User: The target is the tRNA/rRNA methyltransferase SpoU from Flavobacteriaceae.

Target sequence: MIQHQLEHNNTGFTQKQHPIILICDQLTGAANIGSIFRLADGFGIQKIYFLGPEVEINRRIEKTSRSTHKFIDYEFVDHMDQIDFEQDHKKRNCIALEITDTSKPIQNLTLQTDLPTYLIIGNENYGISQRLLNLVDQSYHIYMYGKNSSMNIAQATGIALYEITNLYVTV

Starting minibinder: QDFENADMTNPADAIAFIRSQQDPGFNLILDIFLDQNGNDIDGDGDDSAEASAELLDFLEFLKHLLQRRHERERRRQ

Predicted complex (target, then binder):
């Protein structure tokens, strides 16, 4: 369903979305889900996939999202096969927020800016499944103040979306 | 702007510094995450040292990103 056609016609101005698709692997916290919706709206994300058990959009998530979930194209899916994912690495970027043995600092993010980007984020406690990590071109980490502790996943996503969108804007 | 001195500031000073740069992306991030935490960091009564340290770590990282942007802008001039 294309939800933004009406806005395209209203003012002669088009609100730009970036070609960014967010994949949330088993994200379940209401506050984090609400923040993800607000980030997707504010940064102009094309679509969100929530992979794993469906979480009801209840009053708690509606409040934390400030109702932005109503304006965002999103889908809950049980399996990766239900995600419209481009398998050809020459036709898309695929990056993850995860600390791995080969991850790079988010400040060093690089993308092929003429291609869409899949950003994968993980569960609040377990991170990203190996099946999804196998699809990733490069993982990125956020190093908080020289410590090894991980940042809150929604905060990390905000930082990543800031970096990604700046790369698309500056081409 | 004095980015090195800002790493020693309390949360209220850090937020004020970041907002003073008028970057829409940083303001969006701050609006989302300060709102959800319910924190008022104008030197208020957040008694948890751990909560304040976690917030300062996040704000310090935002400051770092902002410093990198300013360095890039200077080099283009």
């Amino acid at each position: 369903m294309i939800q933004h056609q009406l806005e395209h016609n209203n003012t002669g101005f088009t609100q730009k979305q970036h070609p960014i698709i967010l994949i949330c692997d088993q994200l379940t916290g209401a506050a984090n889900i609400g923040s993800i919706f607000r980030l997707a709206d504010g940064f102009g994300i094309q679509k969100i996939y929530f992979l794993g058990p469906e979480v009801e959009i209840n009053r708690r998530i509606e409040k934390t999202s400030r109702s932005t979930h109503k304006f965002i194209d999103y889908e809950f899916v049980d399996h990766m096969d239900q995600i419209d994912f481009e398998q050809d690495h020459k036709k898309r970027n695929c990056i993850a927020l995860e600390i791995t043995d080969t991850s790079k600092p988010i400040q060093n993010l690089t993308l092929q800016t003429d291609l869409p980007t899949y950003l994968i984020i993980g569960n609040e406690n377990y991170g990203i499944s190996q099946r999804l990590l196998n699809l990733v071109d490069q993982s990125y980490h956020i190093y908080m103040y020289g410590k090894n502790s991980s940042m809150n996943i929604a905060q990390a996503t905000g930082i990543a979306l800031y970096e990604i969108t700046n790369l698309y804007v500056t081409v | 702007q004095d980015f090195e001195n800002a790493d020693m500031t309390n949360p209220a000073d850090a937020i004020a510094f970041i907002r003073s740069q008028q970057d829409p992306g940083f303001n969006l991030i701050l609006d989302i995450f300060l709102d959800q935490n319910g924190n008022d960091i104008d030197g208020d009564g957040d008694d948890s040292a751990e909560a304040s340290a976690e917030l300062l770590d996040f704000l310090e990282f935002l400051k770092h990103l902002l410093q990198r942007r300013h360095e890039r802008e200077r080099r283009r001039q």

All structures and outcomes here are computed predictions, judged at the binding interface rather than measured.

Binder loop residue D35 forms salt bridges with target R38 and R66. Does D35R cost us any binding?

Expert: Yes, predicted binding drops, so the starting design remains our baseline. The new arginine sits close to both target arginines, probably replacing attraction with repulsion. Binder F33 also loses contact with target S35, L39 and A154.

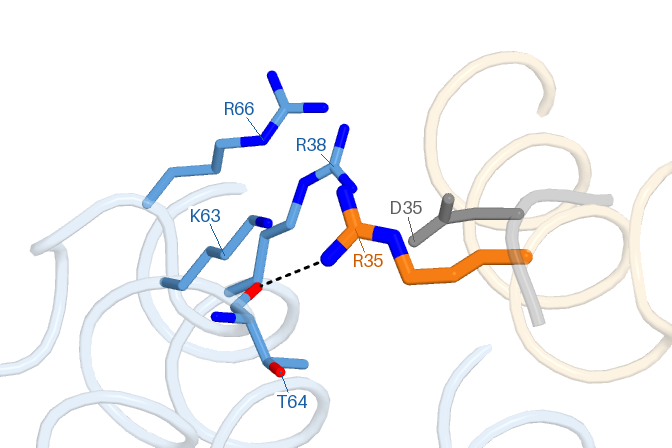
D35R near target R38 and R66, with the old binder laid onto the new pose, the old side chain gray, the new one orange and target residues blue. In every panel, a dashed line is a polar contact in that particular model; only those that persist from model to model count as bonds in the text.

User: F61, in binder helix 3, rests against target I106, Q107, I142 and I159. With F61V, does the binder hold on any differently?

Expert: Yes, it is predicted to hold on better, and F61V joins the baseline. Valine keeps target I142 and now meets M144, Y145 and M151, while binder D57 and H64 reach target G146 and Y145, respectively. The smaller side chain may let the helix settle against this target loop. The gain comes despite binder D35 losing its salt bridges.

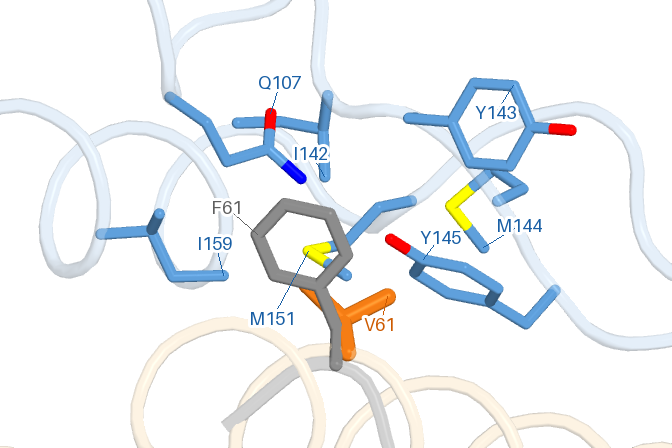
F61V among target I142, M144, Y145 and M151.

User: Binder I32 touches target R38 and L39, binder D42 grazes target A31 and R60, and binder F58 lies against target M151, Q155 and I159. Is I32Y/D42P/F58W a gain, a loss or neutral?

Expert: A large predicted loss. The binder cannot be placed reliably, so there are no new contacts to interpret. Two larger aromatics might crowd the interface, but no single mutation can be blamed.

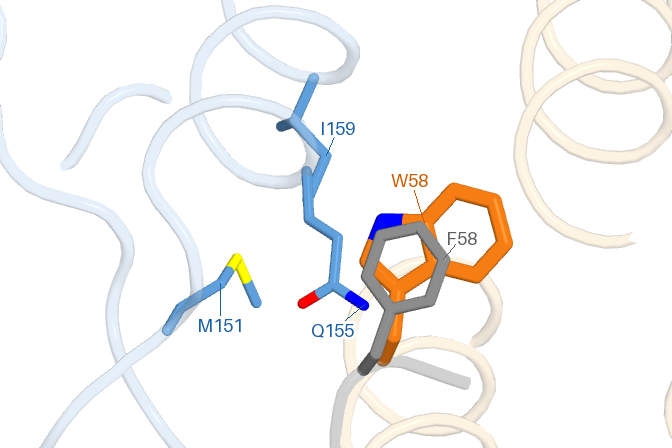
F58W with target M151, Q155 and I159.

User: My colleague thinks F58Y, at that same helix 3 position, binds more poorly than the baseline. Is that true?

Expert: No, predicted binding is comparable, and F58 stays. Tyrosine covers the same target M151, Q155 and I159, although binder V61 loses target M151. The shared ring probably does the work, with little added by the hydroxyl.

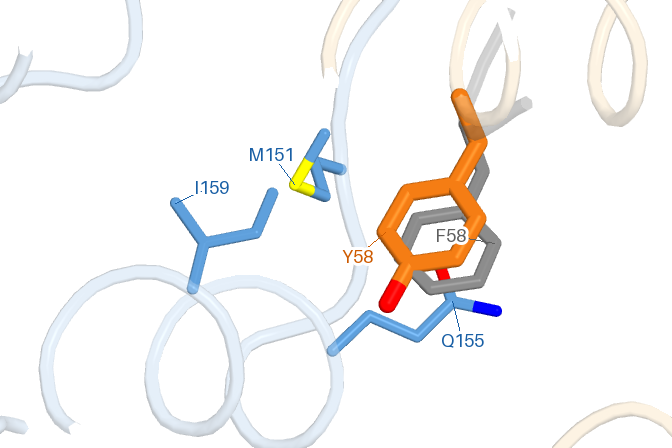
F58Y beside target M151, Q155 and I159.

User: F26, in binder helix 2, leans on target Y162. Does F26V cost us anything?

Expert: No, it gains predicted binding, making the baseline F26V/F61V. Valine still touches Y162. Binder I32, V61 and L65 pick up target S35, I159 and Y162, respectively, while some other contacts lapse. A compact nonpolar group may let both helices sit more comfortably.

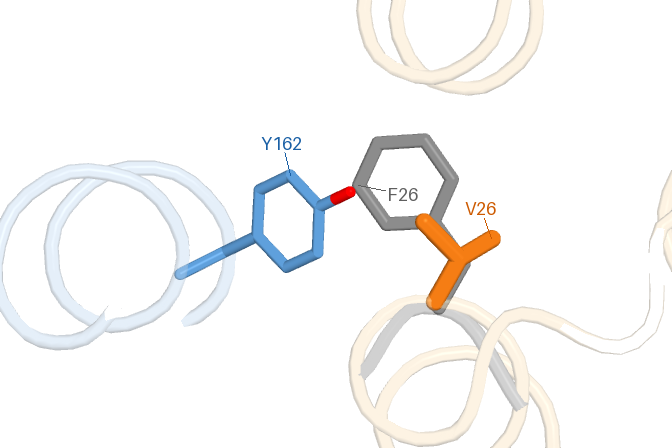
F26V next to target Y162.

User: Binder I29 contacts target F43 and G158, binder F33 spans target S35, L39, A154 and Q155, and binder R69 hydrogen-bonds to target N166. Does I29H/F33I/R69Y change the binder's hold?

Expert: Yes, the predicted hold is far weaker, and no dependable bound arrangement emerges. Polar histidine may suit the greasy surface around target F43 poorly, and isoleucine may not replace the ring's reach, but this design cannot separate the three effects.

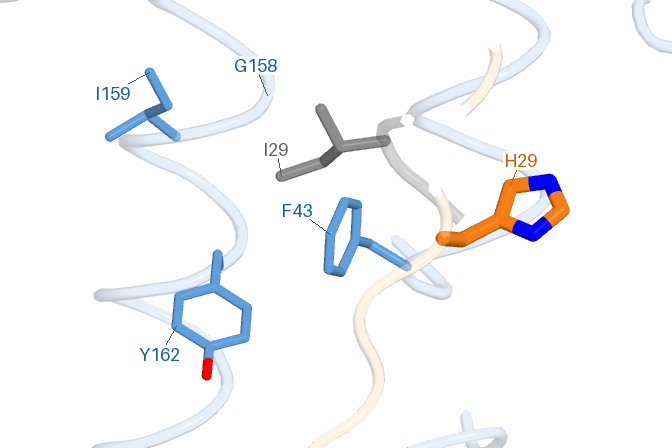
I29H near target F43, G158, I159 and Y162, with the variant laid onto the earlier design's pose.

User: Binder I32 touches target S35, R38 and L39, with a backbone hydrogen bond to R38. Binder I41 skims target R38 and R66, and binder F58 covers target M151, Q155 and I159. Label I32S/I41T/F58L as gain, loss or neutral.

Expert: Neutral in the prediction, so the baseline stands. Serine keeps only target L39, threonine has no steady partner, and leucine keeps target M151 and Q155. The binder shifts, bringing its I29 onto target I159 and its D35 into a salt bridge with target R38, which may offset the lost packing.

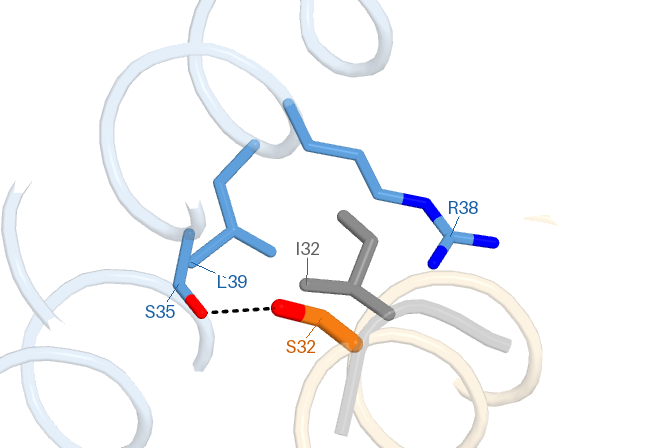
I32S with target S35, R38 and L39.

User: My colleague expects I41L, at that loop position skimming target R38 and R66, to weaken binding. Do you agree?

Expert: No, computed binding is similar, and I41 stays. Leucine makes no lasting target contact. Binder D35 regains both salt bridges while binder I32 and F33 lose some packing, possibly an even trade.

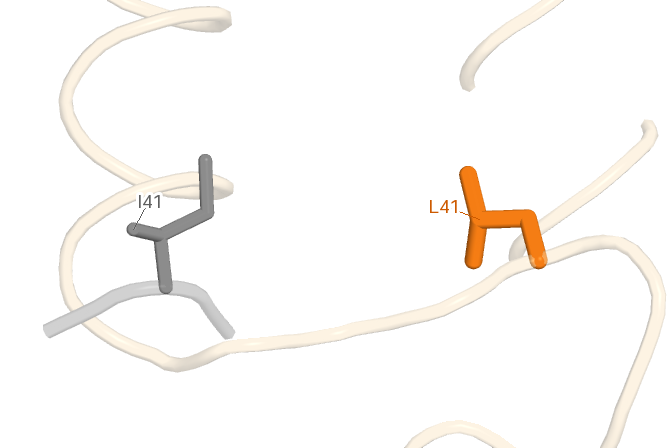
I41L with the old binder laid onto the new pose and no target residue close enough to draw.

User: Next along the binder loop, D42 just brushes target A31. Does D42P alone cost any binding?

Expert: No, predicted binding holds, though the mutation is not kept. Proline has no steady target partner, and the loop seems to tolerate its rigidity. That points suspicion toward the aromatics in I32Y/D42P/F58W, although the baseline differs.

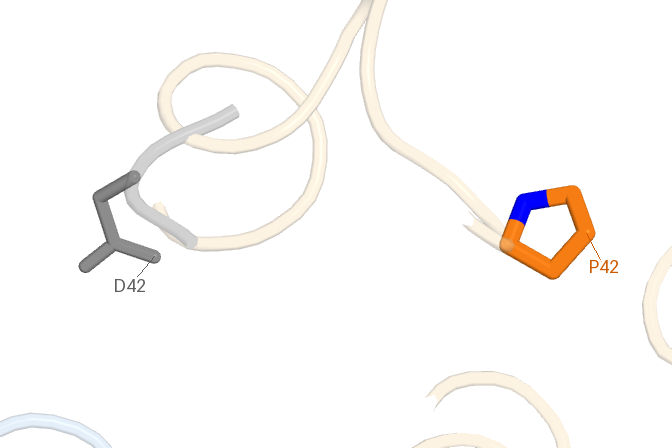
D42P with the old binder laid onto the new pose and no target residue near enough to show.

User: E60, in binder helix 3, lies against target Y145. If we swap in E60R, is the hold any different?

Expert: Not really; it is modelled as about the same, and E60 stays. Arginine also lies against Y145, suggesting that the side chain's carbon stretch matters more than its charge. New hydrogen bonds from binder D57 and R69 bring no clear benefit.

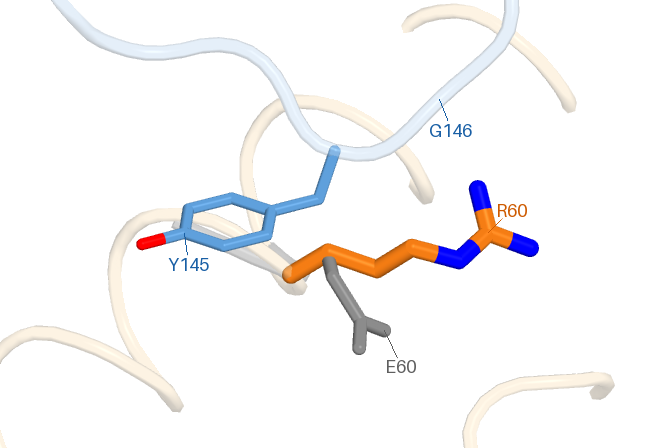
E60R beside target Y145 and G146.

User: L28, in binder helix 2, sits on target G42 and F43. Is L28V a gain, a loss or neutral?

Expert: Neutral, by prediction, so L28 remains. Valine reaches both residues too, so a shorter nonpolar side chain appears sufficient here.

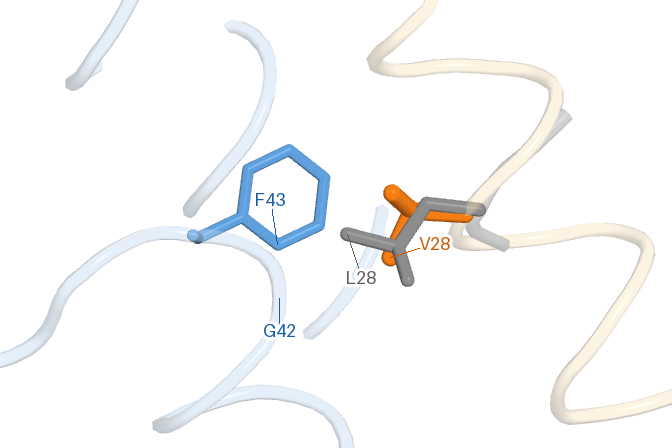
L28V against target G42 and F43.

User: Binder V61 now touches target I142, M151 and I159. My colleague thinks the reversal V61F binds more poorly. What is your opinion?

Expert: The prediction agrees with your colleague, and V61 stays. Phenylalanine contacts target I142, M144 and I159, but the binder shifts and its F33 loses target S35, L39 and A154. Both directions of this swap suggest that a bulky ring here compromises the fit elsewhere.

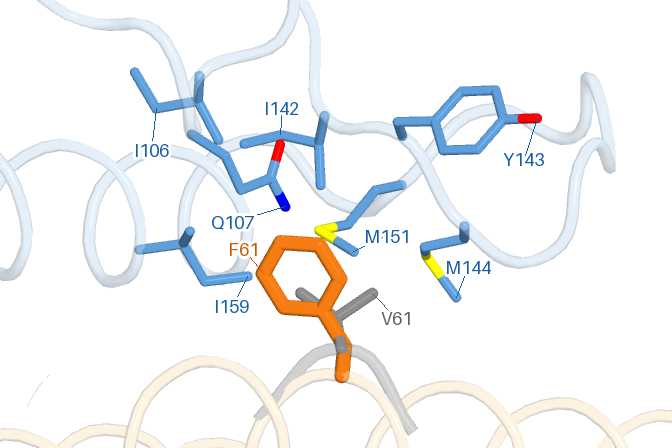
V61F among target I142, M144, M151 and I159.

User: Binder I32 contacts target S35, R38 and L39, and binder F33 contacts target S35, L39, A154 and Q155. S52, in binder helix 3, has no steady target contact. Does I32S/F33L/S52I cost us binding?

Expert: No, predicted binding improves, and all three join the baseline. Serine retains target R38 and L39, including the backbone hydrogen bond to R38. Leucine keeps target A154 and Q155, while isoleucine finds no steady partner. Binder I29, I41 and D57 gain target Y162, R38 and G146, respectively. Smaller side chains may seat helix 2 better, and I52 might help the binder's own fold, but the credit belongs to the set.

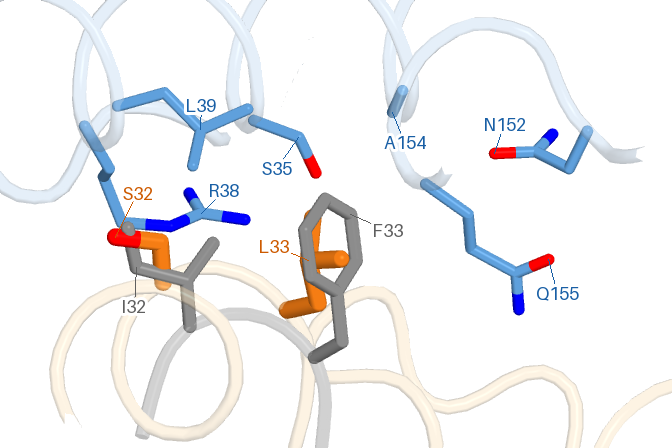
F33L and I32S with target R38, L39, A154 and Q155.

User: Binder V26 rests on target Y162. Does V26T alter the hold?

Expert: Yes, the predicted hold weakens. Threonine still touches Y162, but binder D23 no longer packs against that ring, and binder I41 and D42 lose target R38 and A31. Threonine is nearly valine's shape, so the likely problem is a hydroxyl where a methyl group fits better.

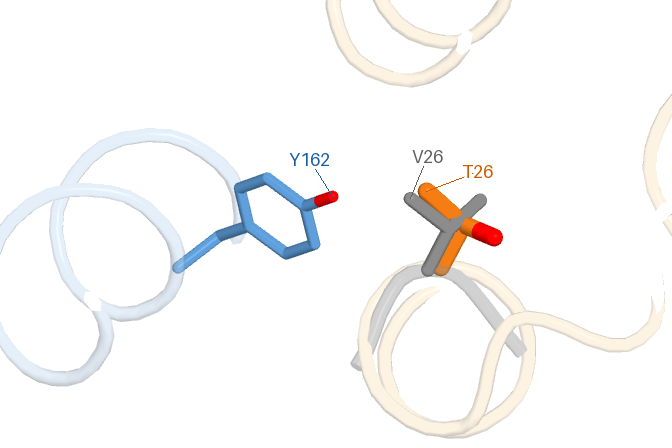
V26T beside target Y162.

User: Binder F58 still covers target M151, Q155 and I159. How would you label F58I: gain, loss or neutral?

Expert: A predicted loss. Isoleucine only grazes M151 and Q155 and misses I159, while binder S32 loses its grip on target R38. A shorter side chain that branches near the backbone probably cannot fill the ring's space.

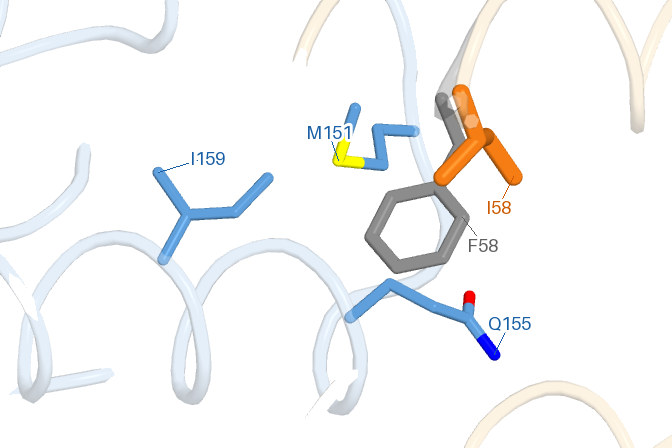
F58I facing target M151, Q155 and I159.

User: R69, in binder helix 3, hydrogen-bonds to target N166. Does R69Y alone bind more poorly, as my colleague suspects?

Expert: No, predicted binding is comparable, and R69 stays. Tyrosine lies against target Y162, E163 and N166 and hydrogen-bonds to E163. Perhaps balancing that, binder L65 loses target I159, and binder R68 loses its hydrogen bond to the backbone of target Q107. R69Y thus seems a less likely culprit in I29H/F33I/R69Y.

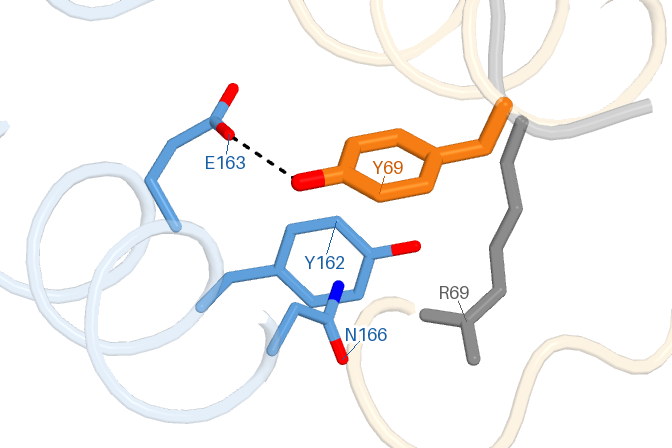
R69Y with target Y162, E163 and N166.

User: Binder D23 and V26 both touch target Y162, D23 with a hydrogen bond. Binder D57 contacts target G146 and hydrogen-bonds to target N148. Is there a binding cost to D23F/V26I/D57L?

Expert: Yes, predicted binding falls. Phenylalanine finds no steady contact, isoleucine keeps target Y162, and leucine moves to target M144. Losing the aspartates' hydrogen bonds is a plausible cause, though none of these mutations is tested alone.

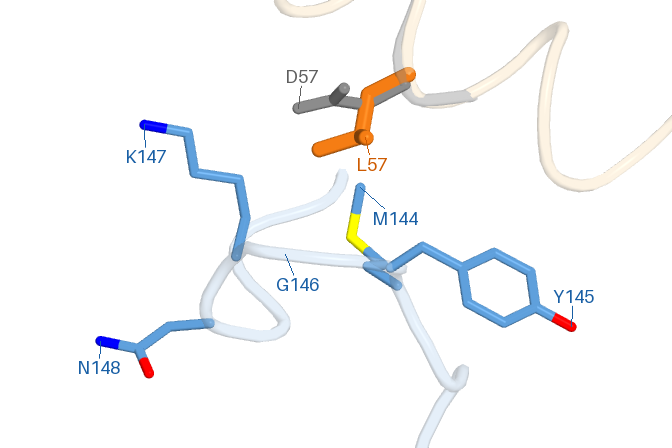
D57L alongside target M144, G146 and N148.

User: In helix 3, binder F58 meets target M151, Q155 and I159, binder L65 meets target I159 and Y162, and binder R69 hydrogen-bonds to target N166. Does F58L/L65V/R69E hold on any differently?

Expert: Not really; the predicted hold is much the same, so the baseline stands. Leucine keeps target M151 and Q155, valine keeps target Y162, and glutamate only brushes target Y162 and N166. Binder R68 switches its hydrogen bond from target Q107 to Y145. The contacts do not explain why this thinner interface does as well.

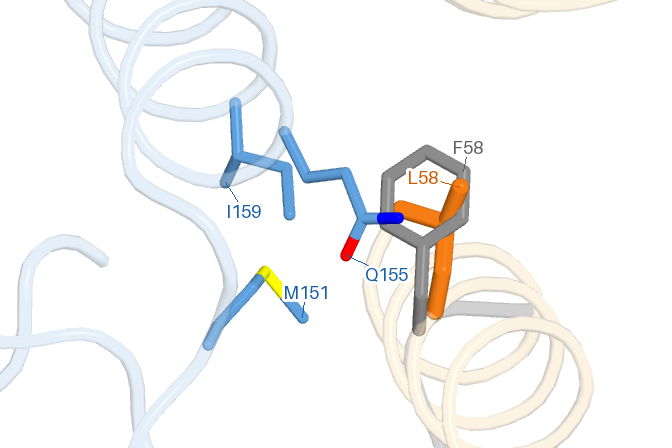
F58L near target M151, Q155 and I159.

User: Which design is best overall?

Expert: F26V/I32S/F33L/S52I/F61V, which is predicted to bind far better than the start and has a confidently modelled interface.

Its sequence: QDFENADMTNPADAIAFIRSQQDPGVNLILDSLLDQNGNDIDGDGDDSAEAIAELLDFLEVLKHLLQRRHERERRRQ

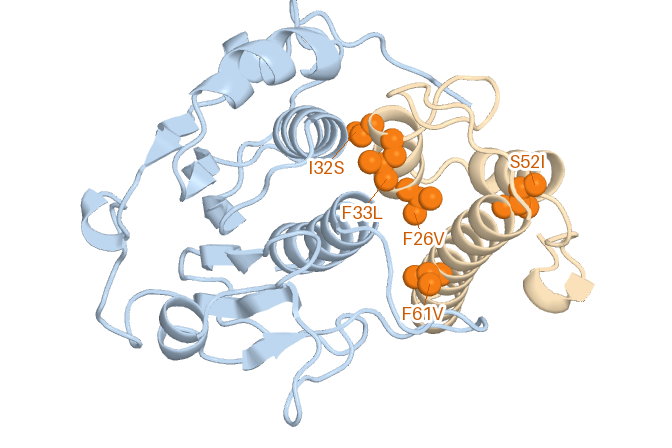
The whole final complex, with the target pale blue, the binder pale orange and side chains that differ from the start as orange spheres.

User: What does this target want from a binder?

Expert: The predictions favor two helices presenting mostly compact nonpolar side chains. On binder helix 2, valine at 26 suits target Y162 better than phenylalanine or threonine. Leucine or valine at 28 works with I29 to cover target F43. Binder S32 and L33 are favored as a set with I52.

On binder helix 3, position 58 is well served by phenylalanine or tyrosine across target M151, Q155 and I159. Leucine is tolerated there in combinations, but isoleucine is disfavored. Position 61 prefers valine to phenylalanine beside target I142, while positions 60 and 69, like loop positions 41 and 42, accept some change.

The predictions also favor avoiding positive charge at binder position 35, near target R38 and R66. Less certainly, since the evidence comes from combined mutations, they favor keeping the hydrogen bonds of binder D23 and D57, and avoiding I32Y with F58W or I29H with F33I.